How can a small protein grip a surface that mixes greasy side chains with positive charge? The site considered here, on a MOSC domain-containing protein from Frankia, sets prolines, leucines and a tryptophan among arginines, which are costly to bury without a polar partner. Every statement about binding here rests on computed structures and their computed assessment, with no experiment behind it.

Target sequence: MDRGGRLVGIYTTPDRGAAMRARSRVRVIEGLGLAGDRYAAGTGTYSARGGSGRAVTLIAREAVRAVVEDARVEFAEHETRRNLVTEGIDLPDLIGRAFRVGDVVLYGARLCPPCGYLERLLDRPGVWRALVERGGLRADVVRGGTLELGAAVVALPTA

Starting minibinder, 68 residues: MSKEFLKALEEMIEKLNKIFLLKVISIEYKKENGEERLEVLFKDPDGDEYRATLIFKNGEIWEGQNEL

A model of the two together, with the target as the first chain:
């Protein structure tokens, strides 16, 4: 059974303090991240050291829905401050694996701790705790390209 | 500092270490206007810093974090 997923959201921000901006498409730069994103703008921060997990972040739409249901709060996908929102694929299973998003190849480095501005999370009791185990995946860019909403998300065979 | 608040700090530190391999670098305590705040700085295996905050307010514990 093919258990691939879909890319359902793309978000970037030029600065740590700026709001996430929704995109329908974005260029992905090998070794760096998404064009126009804070991670890609930080030269020298994300070297070619594998396993850093600093180039791209992902979260499952299902995880955001679970946070809303469990914490009974309003919480939007852009408030996760993740770059890529997926549907239909289990992101923790991608740790230590290469996977495709469209023609782009990413490598799942490790789980991503919750993030967001302190004040926004502190106004919503329970959101941080609900996100701790659902915070998504940090990834490196193995092969760049252009991402578009609706792209397939498919794990690649392990070596 | 209340026993409940200290326990929440210990649980946060343990969970963040277990799930994300974050280790505590420093803890800063402040008490202002009846609100207690713990700001905890962590470091991950790659040397990146991660800041998390606990607040004890009106008998409730609140948790948050910022990107550093």
């Amino acid at each position: 059974m093919d258990r691939g997923g879909r890319l359902v959201g793309i978000y970037t921000t030029p600065d740590r303090g700026a709001a996430m901006r929704a995109r329908s498409r974005v260029r992905v730069i090998e070794g760096l991240g998404l064009a126009g994103d804070r991670y890609a703008a930080g030269t020298g921060t994300y070297s070619a050291r594998g396993g850093s997990g600093r180039a791209v972040t992902l979260i499952a739409r299902e995880a955001v829905r679970a946070v809303v249901e469990d914490a009974r709060v309003e919480f939007a996908e852009h408030e996760t401050r993740r770059n890529l929102v997926t549907e239909g694929i289990d992101l923790p299973d991608l740790i230590g694996r290469a996977f495709r998003v469209g023609d782009v190849v990413l490598y799942g480095a490790r789980l991503c701790p919750p993030c967001g501005y302190l004040e926004r999370l502190l106004d919503r009791p329970g959101v941080w705790r609900a996100l701790v185990e659902r915070g998504g995946l940090r990834a490196d860019v193995v092969r760049g390209g252009t991402l578009e909403l609706g792209a397939a998300v498919v794990a690649l065979p392990t070596a | 500092m209340s026993k409940e608040f200290l326990k929440a700090l210990e649980e946060m530190i343990e969970k963040l270490n277990k799930i994300f391999l974050l280790k505590v670098i420093s803890i800063e305590y402040k008490k202002e206007n009846g609100e207690e705040r713990l700001e905890v700085l962590f470091k991950d295996p790659d040397g990146d810093e991660y800041r998390a905050t606990l607040i004890f307010k009106n008998g409730e514990i609140w948790e948050g974090q910022n990107e550093l």

Each mutant makes one or two swaps in the running best binder and is compared with it. Swaps carry forward only when the mutant becomes the new running best.

What comes of changing glycine 64 to alanine and glutamate 67 to methionine?

Result: The pair is predicted to diminish binding. Both positions lie on the binder's fourth strand, but neither the start nor this mutant docks reliably, so contacts offer no explanation.

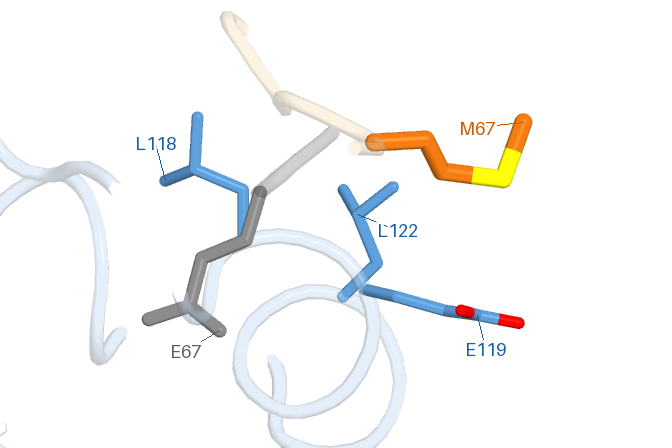
Glutamate 67 to methionine near target Leu118, Glu119 and Leu122 (blue), with the old binder overlaid on the new pose, the old side chain gray and the new orange. Here and below, any dashes link polar atoms that lie close in one sampled model; the description keeps to bonds found in a majority of the models.

How about lysine 15 to leucine with isoleucine 55 to phenylalanine?

Result: Predicted binding stays about the same. Extra hydrophobic bulk on the first helix and third strand leaves the binder's placement uncertain.

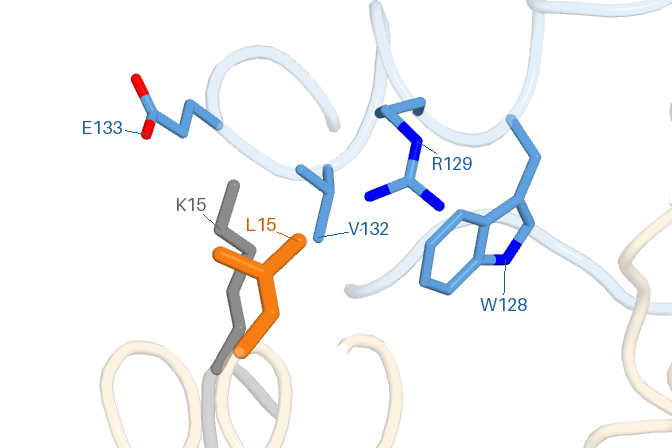
Lysine 15 to leucine, with target Trp128, Arg129, Val132 and Glu133.

What if glutamates 63 and 67 both change to arginine?

Result: This charge reversal is predicted to diminish binding. Repulsion from the target's arginines is plausible, though there is no dependable pose to confirm it.

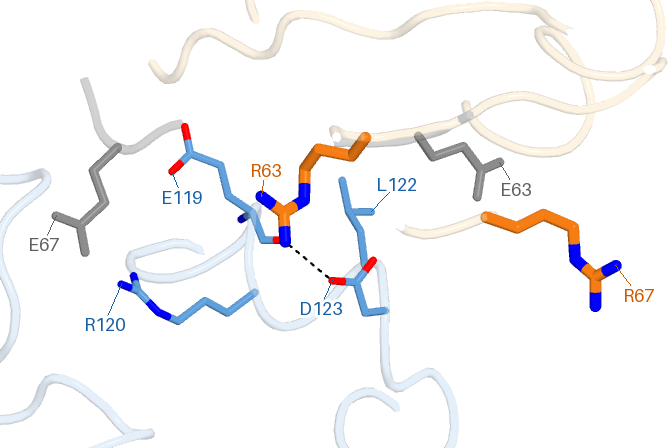
Glutamates 63 and 67 to arginine near target Glu119, Arg120, Leu122 and Asp123, with the old binder overlaid on the new pose.

What follows from isoleucine 19 to phenylalanine and glutamine 65 to methionine?

Result: The swaps are predicted to boost binding greatly, giving a new running best. A well-defined pose appears, with Phe19 on the first helix against target Leu111, Cys112, Pro113, Pro114 and Val132. On the fourth strand, Met65 rests on target Pro114 and Cys115 and forms a backbone-to-backbone hydrogen bond with Gly116. Covering this nonpolar patch probably anchors the binder, though neither swap can be credited alone.

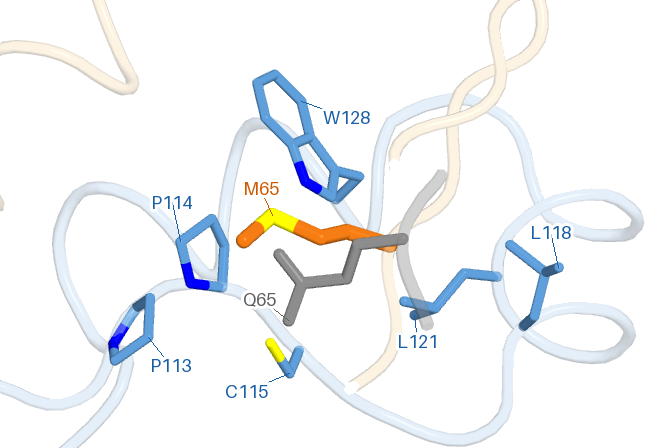
Glutamine 65 to methionine, with target Pro113, Pro114, Cys115 and Trp128.

Does changing asparagine 66 to valine matter?

Result: It is predicted to boost binding, and Val66 joins the running best. Both side chains touch target Leu118, but valine is nonpolar and favors strands, which likely suits this spot. Elsewhere, binder Glu11 gains a salt bridge to target Arg129, binder Lys15 leaves target Val132 and sits near that same arginine, and binder Glu67 loses contact with target Cys115.

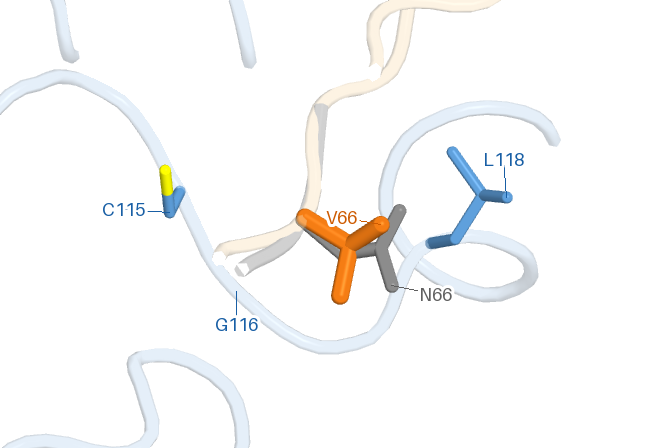
Asparagine 66 to valine, with target Cys115, Gly116 and Leu118.

What do phenylalanine 20 to tyrosine and isoleucine 55 to serine do?

Result: Together they are predicted to diminish binding. In the running best, it is now Phe20 on the first helix that covers target Leu111 through Pro114, along with Val132. Tyrosine keeps those contacts and adds a hydrogen bond to the Val132 backbone, while serine gives up Ile55's contact with target Leu122. Either the lost packing or the cost of burying a hydroxyl could be responsible.

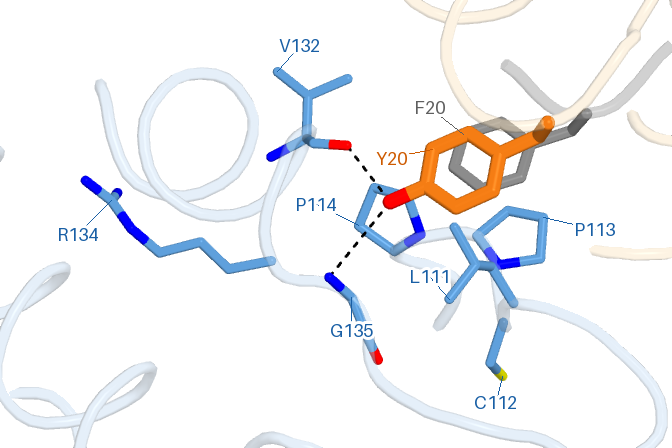
Phenylalanine 20 to tyrosine, with target Leu111 through Pro114 and Val132.

And leucine 16 to phenylalanine with tyrosine 50 to alanine?

Result: Predicted binding is sharply diminished, and the pose becomes uncertain. In the running best, helical Leu16 touches target Pro114 and Trp128, while Tyr50 on the third strand lies against target Pro113 and Cys115 and hydrogen-bonds to Arg138. The swaps may crowd one spot and hollow out the other.

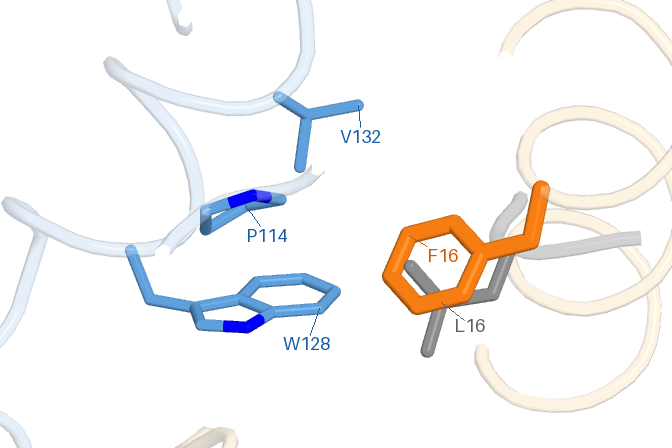
Leucine 16 to phenylalanine, with target Pro114, Trp128 and Val132.

How does the binder take aspartate 48 to glutamine and glutamate 63 to lysine?

Result: These swaps are predicted to diminish binding. Asp48 on the third strand forms salt bridges with target Arg49, Arg54, Arg110 and Arg138, whereas glutamine only grazes Arg54. Lys63 still touches target Trp128 but replaces a salt bridge to Arg129 with a like charge. Both changes appear to work against the site's positive charge.

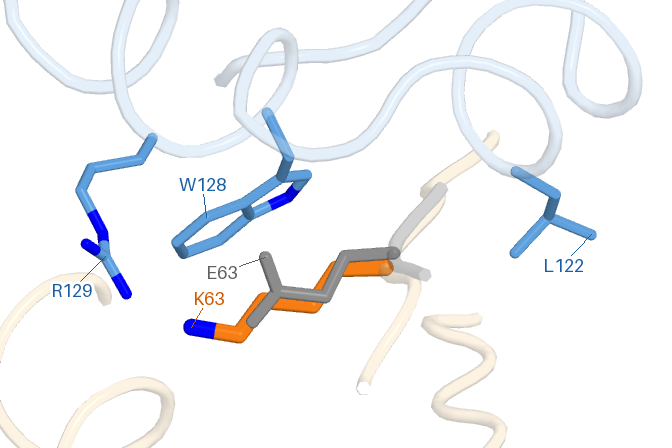
Glutamate 63 to lysine, with target Leu122, Trp128 and Arg129.

What happens with phenylalanine 20 to leucine and tyrosine 50 to alanine?

Result: The combination is predicted to diminish binding severely. Both binder rings that meet target Pro113 are gone, and no reliable pose remains. Their joint loss probably uncovers too much of the nonpolar loop.

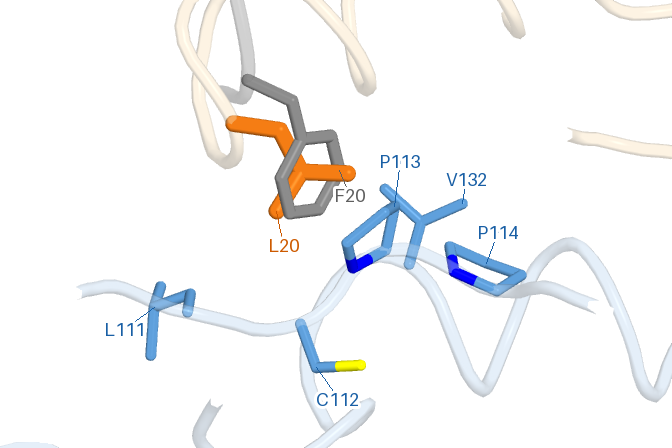
Phenylalanine 20 to leucine, with target Leu111 through Pro114 and Val132.

What if phenylalanine 20 to leucine comes with phenylalanine 19 to tyrosine?

Result: A large drop in binding is predicted. Leu20 reaches target Leu111 and Pro113 but misses Cys112, Pro114 and Val132. Binder Phe19 touches target Val132 and Glu133, while Tyr19 keeps only Glu133. The helix seems to fit less snugly, and binder Asp48 also loses its bridges to target Arg49 and Arg110.

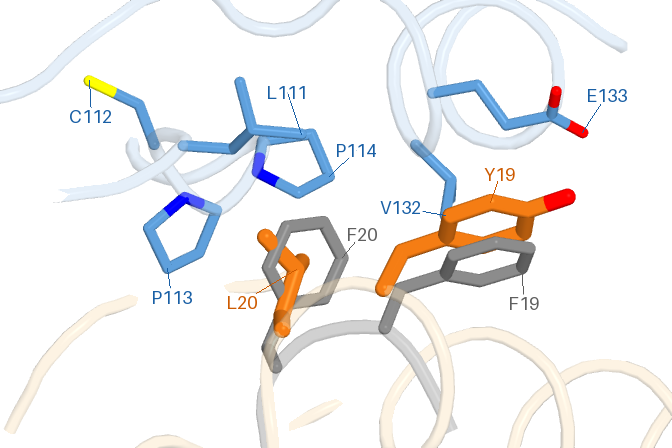
Phenylalanine 20 to leucine and phenylalanine 19 to tyrosine, with target Leu111 through Pro114, Val132 and Glu133.

How do phenylalanine 20 to lysine and isoleucine 55 to threonine fare?

Result: They are predicted to diminish binding greatly, and the binder can no longer be placed with confidence. Lysine would bring a charge into the nonpolar patch that Phe20 covers, and threonine would offer target Leu122 less greasy surface.

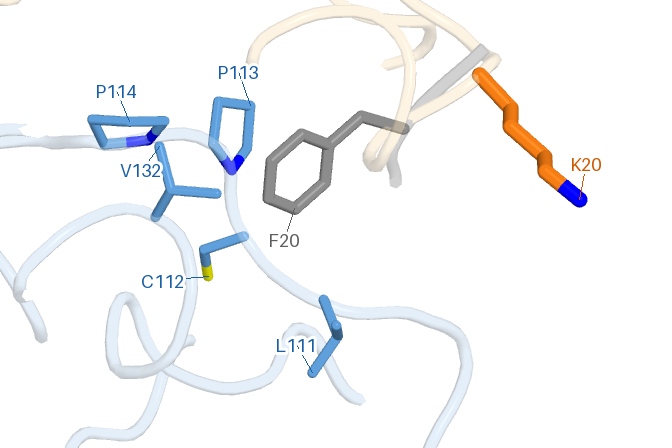
Phenylalanine 20 to lysine, with target Leu111 through Pro114 and Val132.

What about tyrosine 50 to phenylalanine and glutamate 63 to alanine?

Result: Diminished binding is the prediction. Phe50 still meets target Pro113 and Cys115, and Ala63 still meets target Trp128, but the hydrogen bond to Arg138 and the salt bridge to Arg129 disappear. Binder Asp48 also loses target Arg49. Polar contacts thus seem to add something beyond packing.

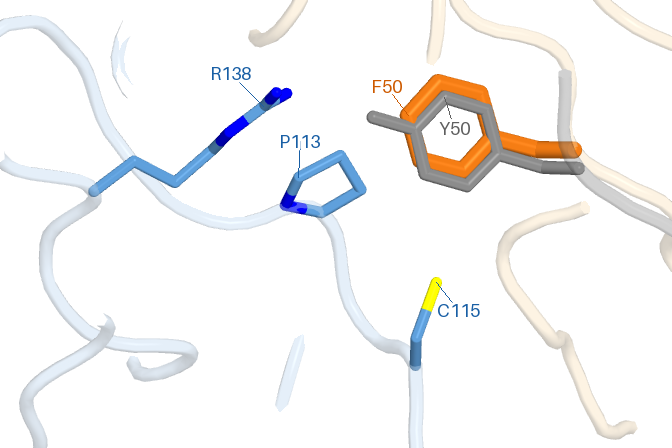
Tyrosine 50 to phenylalanine, with target Pro113, Cys115 and Arg138.

Where do aspartate 46 to tyrosine and aspartate 48 to glutamate lead?

Result: They are predicted to boost binding, and this mutant becomes the running best. In a binder loop, Tyr46 keeps a backbone hydrogen bond to target Arg54 and trades a salt bridge with Arg110 for packing against Ser52 and Arg110. Glu48 lies along target Arg54, now its only salt-bridge partner. Target Arg138 exchanges its hydrogen bond with binder Tyr50 for a bridge to Glu67, and binder Leu68 gains a backbone hydrogen bond to target Arg16. The new contacts may together outweigh the lost ones.

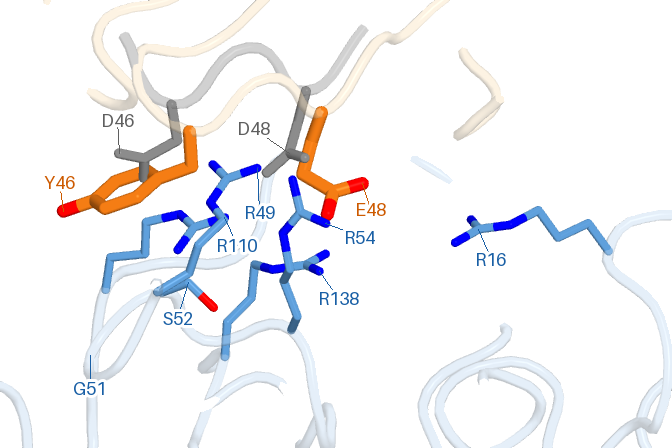
Aspartate 46 to tyrosine and aspartate 48 to glutamate, with target Arg49, Ser52, Arg54, Arg110 and Arg138.

What is the effect of threonine 53 to valine and methionine 65 to tryptophan?

Result: The pair is predicted to diminish binding steeply. Local contacts do not show why: Val53 on the third strand keeps target Leu122 and adds Leu118, while Trp65 retains methionine's packing partners and hydrogen-bonds to the target's Pro114 backbone. However, the backbone bond to target Gly116 is lost, binder Leu16 leaves Pro114, and binder Tyr50 leaves Cys115. The bulky ring may wedge the surfaces apart.

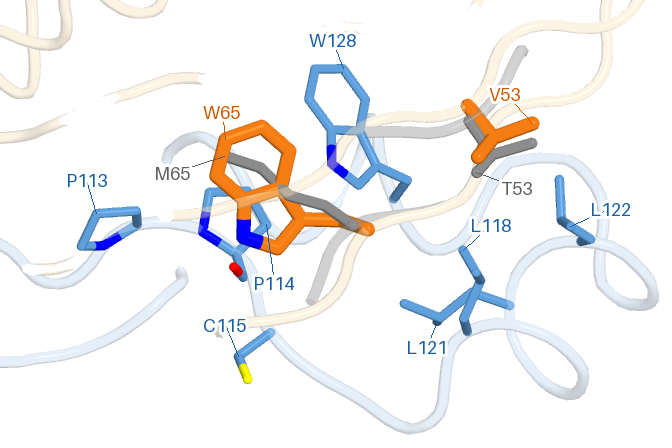
Methionine 65 to tryptophan and threonine 53 to valine, with target Pro114, Cys115, Leu118, Leu122 and Trp128.

How about leucine 16 to alanine with methionine 65 to leucine?

Result: Modelled binding is greatly diminished. Ala16 no longer reaches target Pro114 or Trp128. Leu65 keeps target Trp128 and the Gly116 bond but shifts from Pro114 and Cys115 to Pro113. Binder Phe19 and Thr53 also lose packing, suggesting a wider loosening.

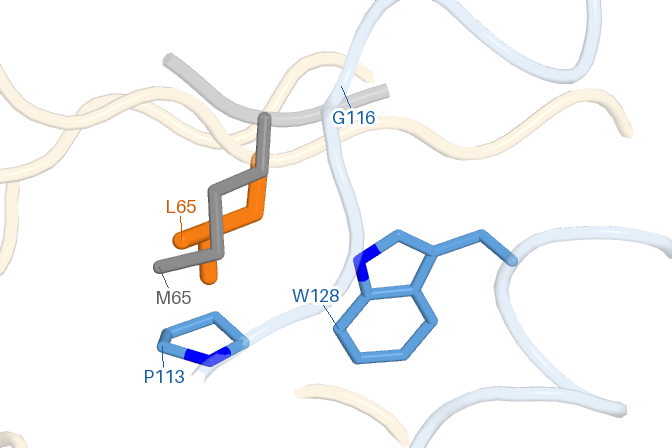
Methionine 65 to leucine near target Pro113, Gly116 and Trp128, with the old binder overlaid on the new pose.

What comes of tyrosine 46 to alanine and arginine 51 to tryptophan?

Result: Predicted binding is essentially unchanged, so the running best stands. Ala46 loses the packing against target Ser52 and Arg110 but keeps the backbone bond to Arg54. Either residue at position 51, on the third strand, only brushes target Leu118. The Tyr46 ring may be dispensable, unless tryptophan offsets its loss.

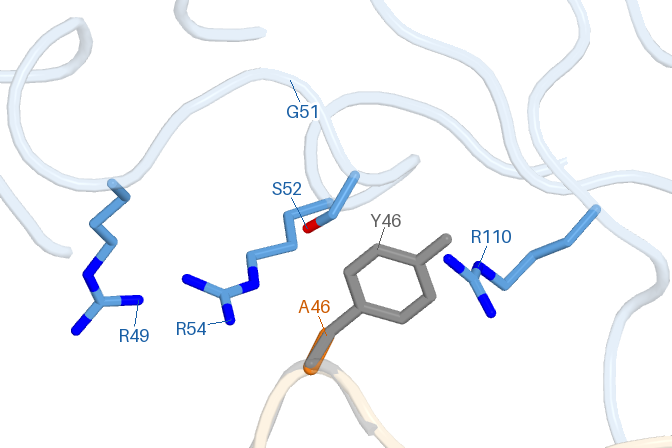
Tyrosine 46 to alanine, with target Ser52, Arg54 and Arg110.

What does methionine 65 to leucine do alone?

Result: This swap is predicted to diminish binding. Leucine keeps target Pro114, Cys115 and the Gly116 bond but loses Trp128. Methionine's longer, flexible chain probably spans this patch better.

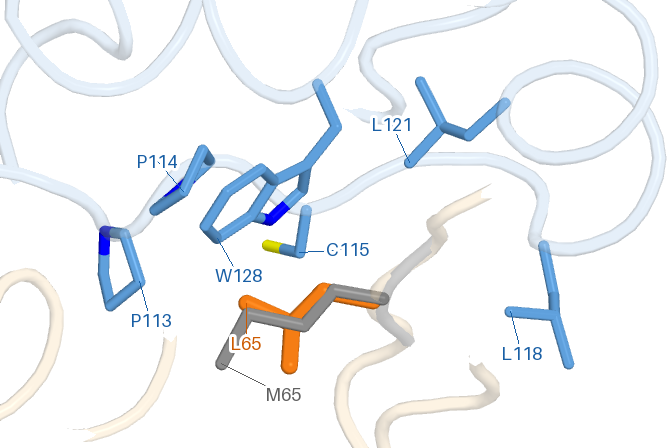
Methionine 65 to leucine, with target Pro114, Cys115, Leu118 and Trp128.

And glutamate 63 to serine?

Result: Serine is predicted to diminish binding. Contact with target Trp128 survives, but the salt bridge to Arg129 does not. This single swap supports a role for the negative charge, consistent with the earlier lysine and alanine mutants.

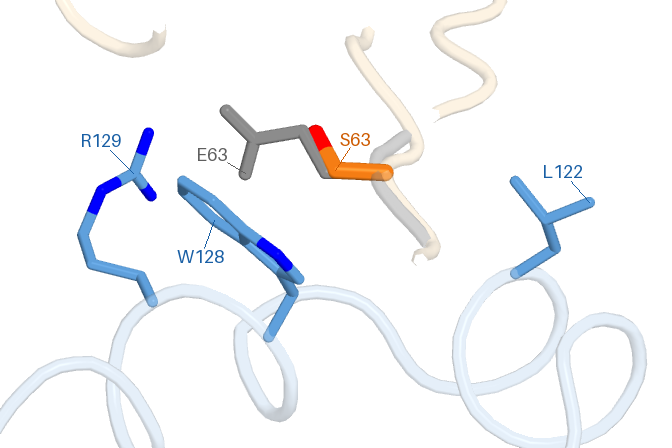
Glutamate 63 to serine, with target Leu122, Trp128 and Arg129.

What if methionine 65 to leucine is paired with glutamate 67 to valine?

Result: The two are predicted to diminish binding markedly. Leu65 again loses target Trp128. Glu67 forms salt bridges with target Arg16 and Arg138 and both touches and hydrogen-bonds to Tyr39, whereas valine makes only glancing contacts. Since the leucine swap alone costs less, the glutamate appears to matter in its own right.

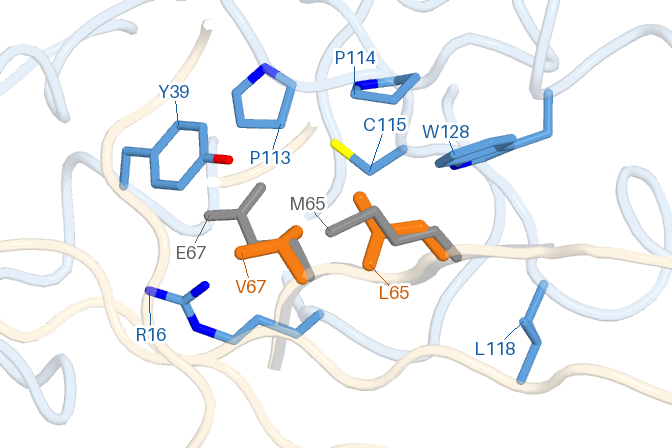
Methionine 65 to leucine and glutamate 67 to valine, with target Arg16, Tyr39, Pro114, Cys115 and Trp128.

The best design overall carries isoleucine 19 to phenylalanine, aspartate 46 to tyrosine, aspartate 48 to glutamate, glutamine 65 to methionine and asparagine 66 to valine. It has a confidently modelled interface and is predicted to bind far better than the start.

Final sequence: MSKEFLKALEEMIEKLNKFFLLKVISIEYKKENGEERLEVLFKDPYGEEYRATLIFKNGEIWEGMVEL

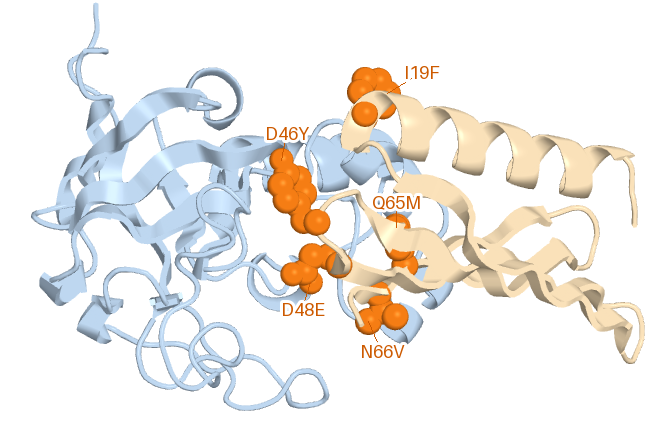
The whole final complex, with the target pale blue, the binder pale orange and the side chains that differ from the start as orange spheres.

What does this target want from a binder?

The predictions favor a closely fitted nonpolar cover over target Leu111 through Cys115, Trp128 and Val132. The binder supplies it with Leu16, the rings of Phe19, Phe20 and Tyr50, and a flexible Met65 whose backbone pairs with target Gly116. Beside them, a small nonpolar Val66 suits target Leu118.

Around that core, the predictions favor acids facing target arginines: Glu63 at Arg129, and Glu67 at Arg16 and Arg138, have the clearest support. Binder Glu11, Asp44 and Glu48 add bridges to target Arg129, Arg110 and Arg54, respectively, while position 46 seems to tolerate a small side chain.

They disfavor leucine at binder position 65 and removing the acids at 63 or 67. From paired swaps only, they also caution against tryptophan at 65, resizing Leu16, trimming Tyr50, making Ile55 polar, or replacing Phe20 with a smaller or more polar residue.